The target is an Fe-S oxidoreductase from Novimethylophilus kurashikiensis: MKENKVEKAIRIYRTIDEARALSFPMISTGEATAIQWELSHIVNDQSSTSAKVAKLLTLTDRIVKIPKEFSVCSQKCSHCCHIPVSISGVEADLLAETSGREIKKRGGLFLNKYSPCPFLRKNECSVYDVRPLVCRAHFAFDDPQYCKAQTVPHATYTVASNGFLGKVMKAIDYLNQDKRAGDIRAFFK

The starting design is an 84-residue minibinder: NKEEDDEKDYKLLDDLYLEYRYVIPAINGYDIEKTYDEQVEMFEKILKKIKKLIKEVKNDEVKDELIAYYNFIKEKYEHFVASR

A model of the two together, with the target as the first chain:
């Protein structure tokens, strides 16, 4: 029976067709109601802007629980840390406060190079718990190396995949009153 | 004056980045929750918006940035359509 163990040890990723055929369970009506209630209460509570942004990012984890479970993504996967990452100024402020790094410019620059994210350290995100919305809501379901390639289409999940993520984005944008935006590398060069 | 025009142009660029910041993570993939036509609509919507802004802005640095962004998205759109 040694053959079964050897065969079990061989791992392959889903093909793109297998990944696109995935069907996620719907969240319950009770969970959807709880997410909506939490979203409205975070924006209106008495906490600082950075604390509200952090709470909205935590709510994102709740929203994406199901697709994350089907994904190939993990904390040590860093392929998407080599693509452009657009963030709001209030997300940049939270990163600066958490990391101690200084914001150098207002952002606004599209970078046509895929240099590593300034928070990537030893193939891990050094600010994982406060990752911006687009990083936190991005998943792959086939070979994760394609996240870095930028030229090989693959099966993904993003902020655009879920209406509740759109609401989180709008809440963050409401808090982002000075309208700063840009690539994370423009904020933290 | 030029300083007001430059400030307006950079604000338009910031507004574009805020409105469409999810697009760059999405452009290399087949969104698992979207139909092919919905993803084509996403590409066409942002490309149209950028092209409009290129015509509106006066600052050359902002315009060059918008052109680079447009060309990047358009290349990915063309690969997406070709891969059907």
């Amino acid at each position: 029976m040694k053959e079964n163990k050897v065969e079990k040890a061989i791992r392959i990723y889903r093909t793109i067709d297998e990944a696109r055929a995935l069907s996620f369970p719907m969240i319950s009506t009770g969970e959807a109601t709880a997410i909506q209630w939490e979203l409205s209460h975070i924006v209106n509570d008495q906490s600082s802007t950075s604390a509200k942004v952090a709470k909205l990012l935590t709510l994102t984890d709740r929203i994406v629980k199901i697709p994350k479970e089907f994904s190939v993504c993990s904390q040590k996967c860093s392929h998407c840390c080599h693509i452009p990452v657009s963030i709001s100024g209030v997300e940049a402020d939270l990163l600066a406060e958490t990391s101690g790094r200084e914001i150098k410019k207002r952002g606004g620059l599209f970078l046509n190079k895929y240099s590593p994210c300034p928070f990537l350290r030893k193939n891990e995100c050094s600010v994982y718990d406060v990752r911006p919305l687009v990083c936190r809501a991005h998943f792959a379901f086939d070979d994760p190396q394609y996240c870095k390639a930028q030229t090989v289409p693959h099966a993904t999940y993003t902020v655009a995949s879920n209406g509740f993520l759109g609401k989180v984005m709008k809440a963050i944008d409401y808090l982002n009153q000075d309208k700063r935006a840009g690539d994370i590398r423009a904020f933290f060069k | 004056n030029k300083e007001e025009d430059d400030e307006k142009d950079y604000k338009l660029l910031d507004d574009l980045y805020l409105e469409y910041r999810y697009v760059i993570p999405a452009i290399n993939g087949y969104d698992i929750e979207k139909t092919y036509d919905e993803q084509v609509e996403m590409f066409e919507k942002i490309l149209k918006k950028i092209k409009k802004l290129i015509k509106e802005v006066k600052n050359d640095e902002v315009k060059d940035e918008l052109i680079a962004y447009y060309n990047f998205i358009k290349e990915k759109y063309e690969h997406f359509v070709a891969s059907r």

The binder's first helix lies against a target surface that includes Arg106, Phe110, Met169 and the acidic Glu91 and Asp173. A short binder strand pairs with the target's strand at His154 and Thr156, and the third helix also reaches Phe110. All structures and effects here come from computational prediction, not measurement. Every mutation is in the binder and is judged against the working design, the best so far.

Is the target predicted to be bound less tightly after mutating Ile32 to Pro?

Result: Yes, less tightly. Ile32, just past the binder's strand, packs against target Leu22, Phe24, Phe141 and Tyr157 and makes a backbone hydrogen bond with Thr156. Proline, which has no backbone NH, only grazes Thr156. Losing both packing and pairing probably explains the decline.

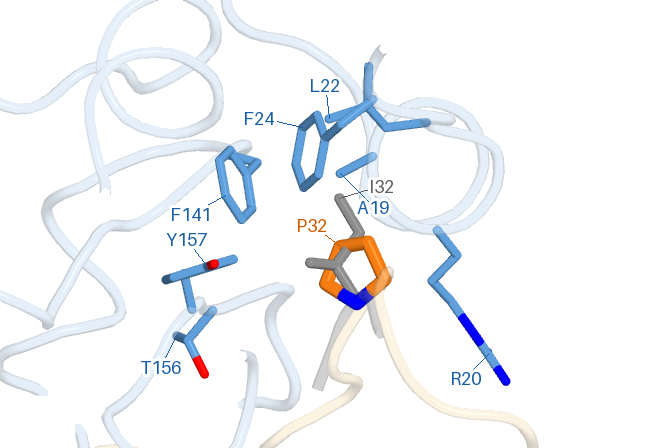
Ile32 to Pro near target Phe24, Phe141 and Thr156, with the old side chain gray, the new one orange and target residues blue. Throughout, dashed lines are the polar contacts of just the one model drawn; the discussion ignores those that don't recur across predictions.

Is predicted complex formation favoured or disfavoured by Ile32 to Phe?

Result: Disfavoured. Phenylalanine keeps the backbone bond and most of the packing but loses target Tyr157. A flat ring may fit this hydrophobic patch less well than a branched side chain.

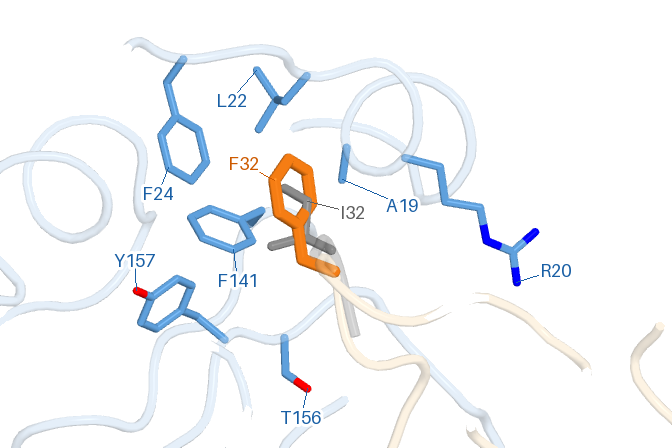
Ile32 to Phe among target Leu22, Phe24, Phe141 and Tyr157.

If we introduce Ile32 to Lys, should we expect the binder to improve?

Result: No, expect a decline. Lysine keeps the strand pairing, reaches target Ala19 and Arg20, and hydrogen-bonds to the Leu22 backbone. Yet it too loses Tyr157, and its charge is probably unwelcome among nonpolar groups and beside an arginine. Ile32 stays.

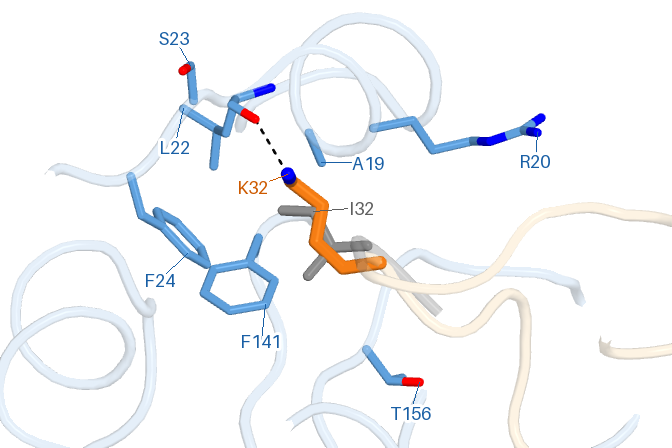
Ile32 to Lys near target Ala19, Arg20, Leu22 and Phe24.

Does Tyr17 to Trp loosen the modelled hold on the target?

Result: No, it is about equally tight. In the first helix, Tyr17 rests on target Gly108, Leu109 and Phe110. Tryptophan adds Ser86 and Ala181 through Asp183, and trades a hydrogen bond to the Phe110 backbone for one to Gly108. Binder Arg21 and Tyr22 lose some packing, perhaps offsetting the gains. Tyr17 is retained.

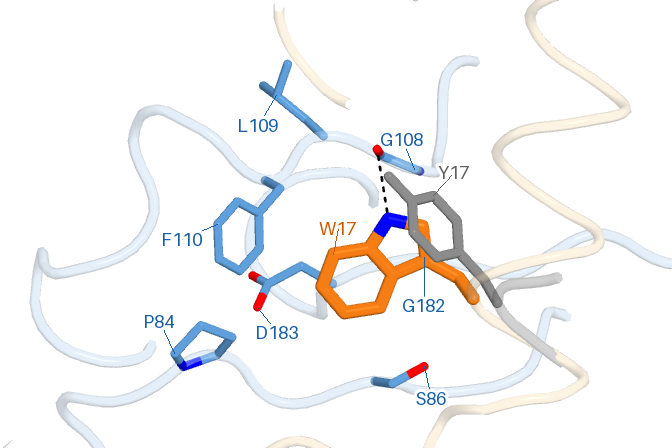
Tyr17 to Trp beside target Ser86, Gly108, Phe110 and Asp183.

Does the prediction favour or disfavour the complex after Tyr69 to Ile?

Result: It favours it, and this candidate becomes the working design. Both side chains pack on target Phe110 from the third helix, so the differences lie elsewhere. Binder Tyr17 leaves Phe110 and gains Ala181, Asn28 hydrogen-bonds to the target's Cys147 backbone, and Asp31 to Thr158, while Lys76 loses its bond to target Gln150. The smaller residue may let the binder settle differently.

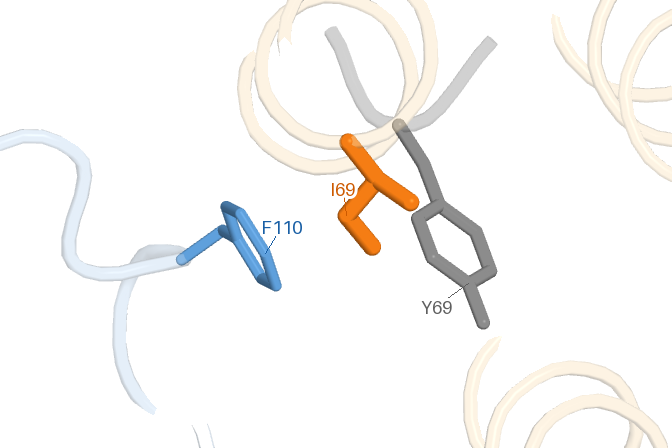
Tyr69 to Ile next to target Phe110.

Should we expect Tyr10 to Lys to improve the binder?

Result: No, expect a decline. In the working design, first-helix Tyr10 packs against target Arg106, whereas lysine finds no lasting partner. An aromatic ring can lie against arginine's flat charged group, while another positive charge would probably be repelled.

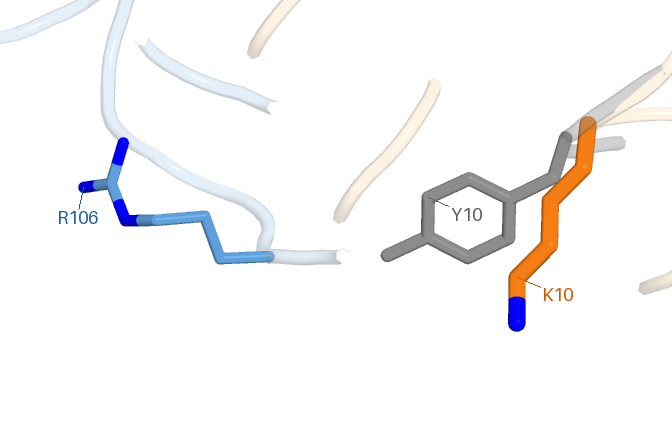
Tyr10 to Lys near target Arg106.

Will Lys11 to Val weaken predicted binding?

Result: No, it stays about the same. Lys11 only brushes target Lys179, and valine makes no consistent contact. This helix position seems peripheral, and the mutation is not kept.

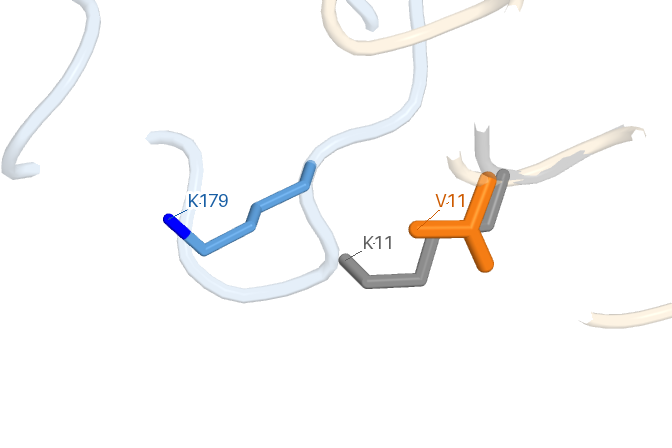
Lys11 to Val near target Lys179.

Is the modelled complex favoured or disfavoured by Leu18 to Tyr?

Result: Disfavoured. Leu18 packs on target Lys179 and Ala181. Tyrosine gives up Lys179, reaches Ile87 and Ser88, and hydrogen-bonds to Asp173. Meanwhile binder Tyr10, Tyr17 and Tyr22 each lose a contact, suggesting that the larger ring nudges their shared helix out of place.

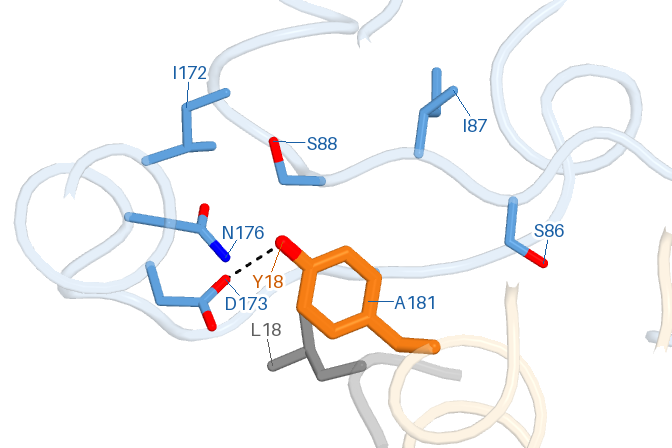
Leu18 to Tyr among target Ile87, Ser88, Asp173 and Ala181.

If we introduce Arg21 to Trp, is improvement expected?

Result: No, expect a decline. From the first helix, Arg21 forms salt bridges with target Glu91 and Asp173 and packs on Ser86, Val134 and Met169. Tryptophan packs broadly and hydrogen-bonds to the Ser86 backbone, but loses both salt bridges. Leaving two acids without their positive partner is the likely cost.

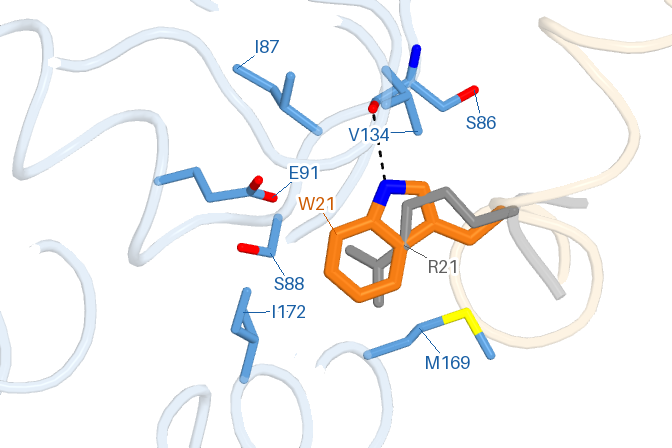
Arg21 to Trp near target Ser86, Glu91, Met169 and Ile172.

Is the target predicted to be held less tightly after Gly29 to Pro?

Result: Yes, much less tightly. Gly29 sits in the binder's strand, in light contact with target His154 and Thr156. Proline only grazes Thr156, and its neighbours shift: Asn28 loses its bond to target Cys147, and Tyr30 leaves target Pro153. The rigid ring probably distorts the backbone here.

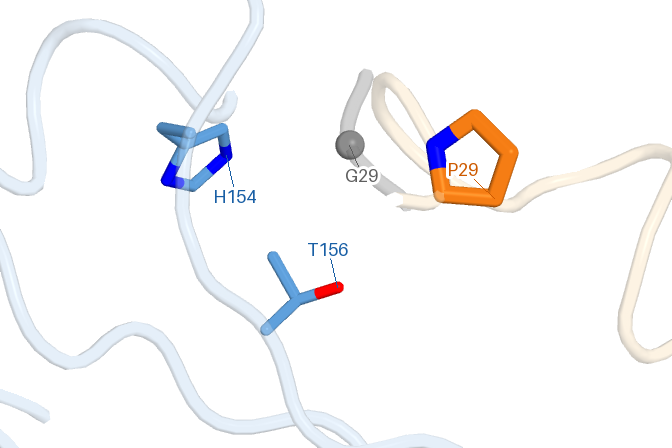
Gly29 to Pro beside target His154 and Thr156.

Is predicted complex formation helped or hindered by Arg21 to Lys?

Result: Neither; it is essentially unaffected. Lysine reproduces the packing and both salt bridges to target Glu91 and Asp173. Together with the tryptophan candidate, this suggests that positive charge matters more than arginine's particular shape. Arg21 remains.

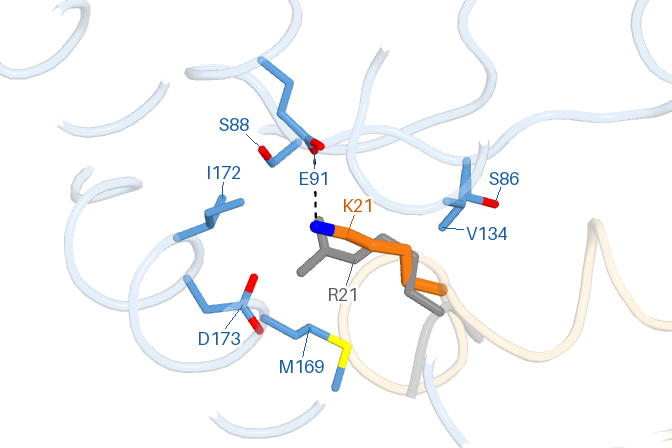
Arg21 to Lys near target Glu91, Met169 and Asp173.

Should we expect a better binder from Asn28 to Leu?

Result: No, expect a worse one. In the loop before the strand, Asn28 packs on target Ile83 and Cys147 and hydrogen-bonds to the Cys147 backbone. Leucine packs on Ile83 and Gln150, but its side chain cannot hydrogen-bond. A polar group seems better suited to this exposed target backbone.

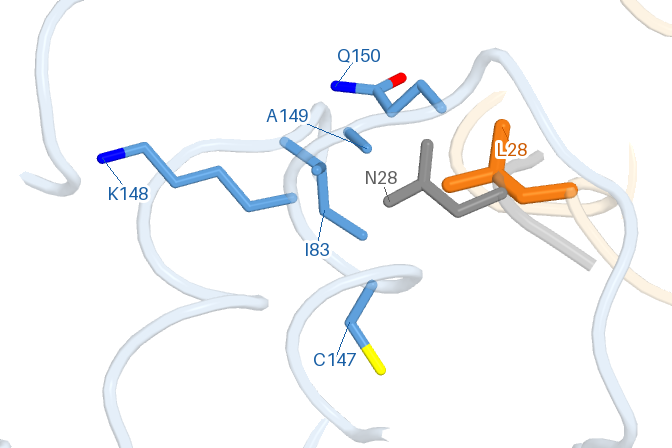
Asn28 to Leu near target Ile83, Cys147 and Gln150.

Will Gly29 to Gln make predicted binding less tight?

Result: Yes, by a large margin. Glutamine packs on target His154 and Thr156, but binder Tyr30 loses its packing on His154 and Ala155, and Asn28 again loses its Cys147 bond. Accommodating a side chain seems to disturb the neighbours.

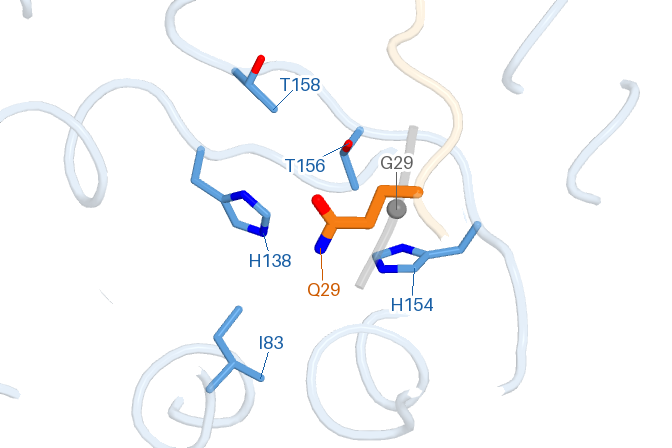
Gly29 to Gln near target His138, His154 and Thr156.

Is the computed complex favoured or disfavoured by Gly29 to Leu?

Result: Disfavoured, though less severely than with proline or glutamine. Leucine scarcely reaches target His154, and the Cys147 bond is lost once more. With rigid, polar and hydrophobic replacements all declining, the position probably needs glycine's small size or backbone freedom.

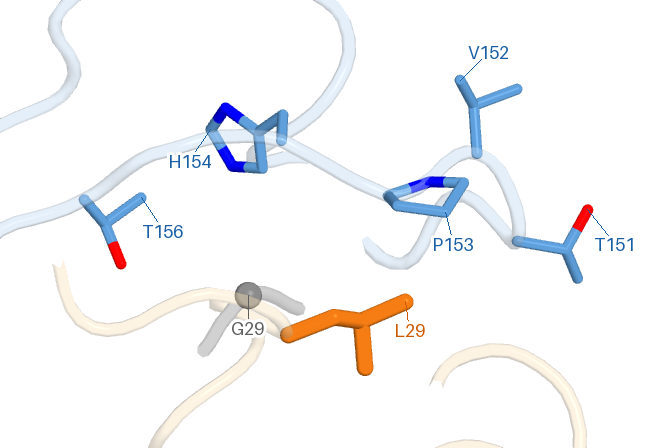
Gly29 to Leu near target Pro153, His154 and Thr156.

If we introduce Tyr22 to Glu, should we expect the binder to improve?

Result: Yes, improvement is expected, and this becomes the working design. First-helix Tyr22 packs on target Met169, while glutamate touches Ala160 instead. Binder Ile27 gains target Ile83 and Ala149, and Asp14 gains Ala181. Glutamate forms no salt bridge, so the benefit may come from repositioning once the ring is gone. Asn28 loses its Cys147 bond here too, so that bond is evidently dispensable.

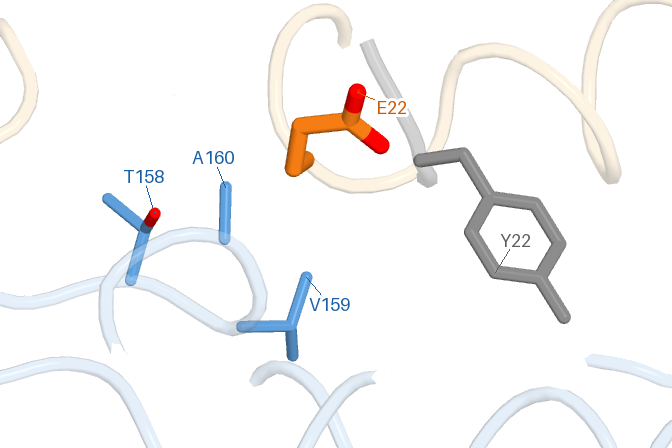
Tyr22 to Glu near target Thr158, Val159 and Ala160, with the old binder laid onto the new pose.

Is the target predicted to be bound less tightly after Asp31 to Glu?

Result: Yes, less tightly. From the strand, Asp31 hydrogen-bonds to target Thr158 and to both the side chain and backbone of Ser161. Glutamate still bonds to both residues but loses the backbone bond and the packing on Ala160. Its extra carbon probably overshoots a snug polar site, and Asp31 stays.

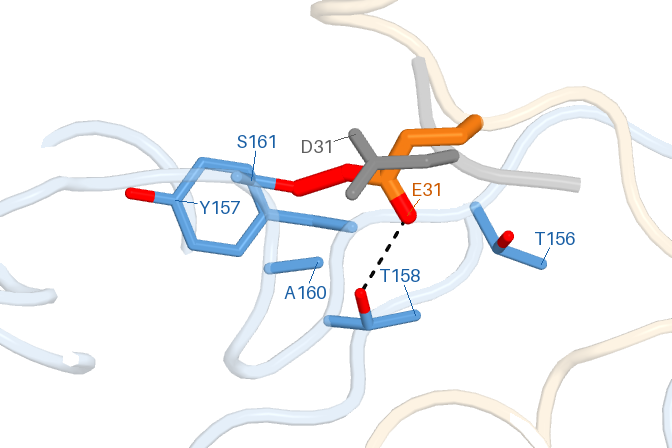
Asp31 to Glu near target Thr158, Ala160 and Ser161.

The best design carries Tyr69 to Ile and Tyr22 to Glu. It is predicted to be far better than the start, with a confidently modelled interface: NKEEDDEKDYKLLDDLYLEYREVIPAINGYDIEKTYDEQVEMFEKILKKIKKLIKEVKNDEVKDELIAIYNFIKEKYEHFVASR

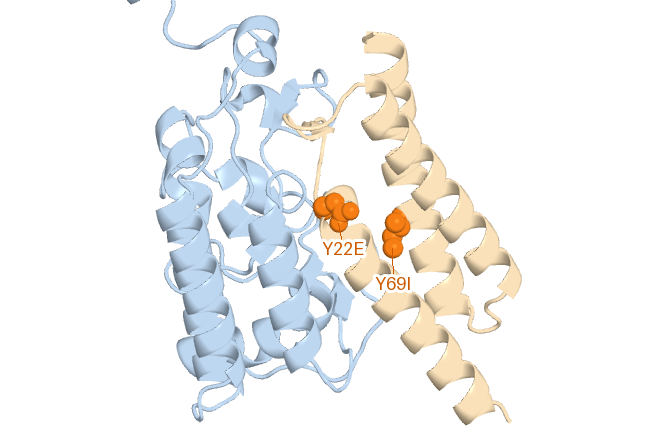
The final complex, with the target pale blue, the binder pale orange and side chains that differ from the start as orange spheres.

The predictions favour a binder strand paired with target His154 and Thr156, with polar Asn28 leading in, glycine at 29, short acidic Asp31 facing target Thr158 and Ser161, and branched Ile32 against target Phe24, Phe141 and Tyr157. Along the first helix, they favour aromatic Tyr10 on target Arg106, tyrosine or tryptophan at 17, compact Leu18, and arginine or lysine at 21 to meet target Glu91 and Asp173. At binder positions 22 and 69, they prefer glutamate and isoleucine respectively to tyrosine, apparently for indirect reasons.

The mutations they disfavour add a side chain at 29, put proline in or beside the strand, enlarge 18 or 31, remove the charge at 21 or the polar group at 28, or place lysine at 10 or 32. Extra contacts at the mutated residue are not enough: the rest of the predicted interface has to benefit too.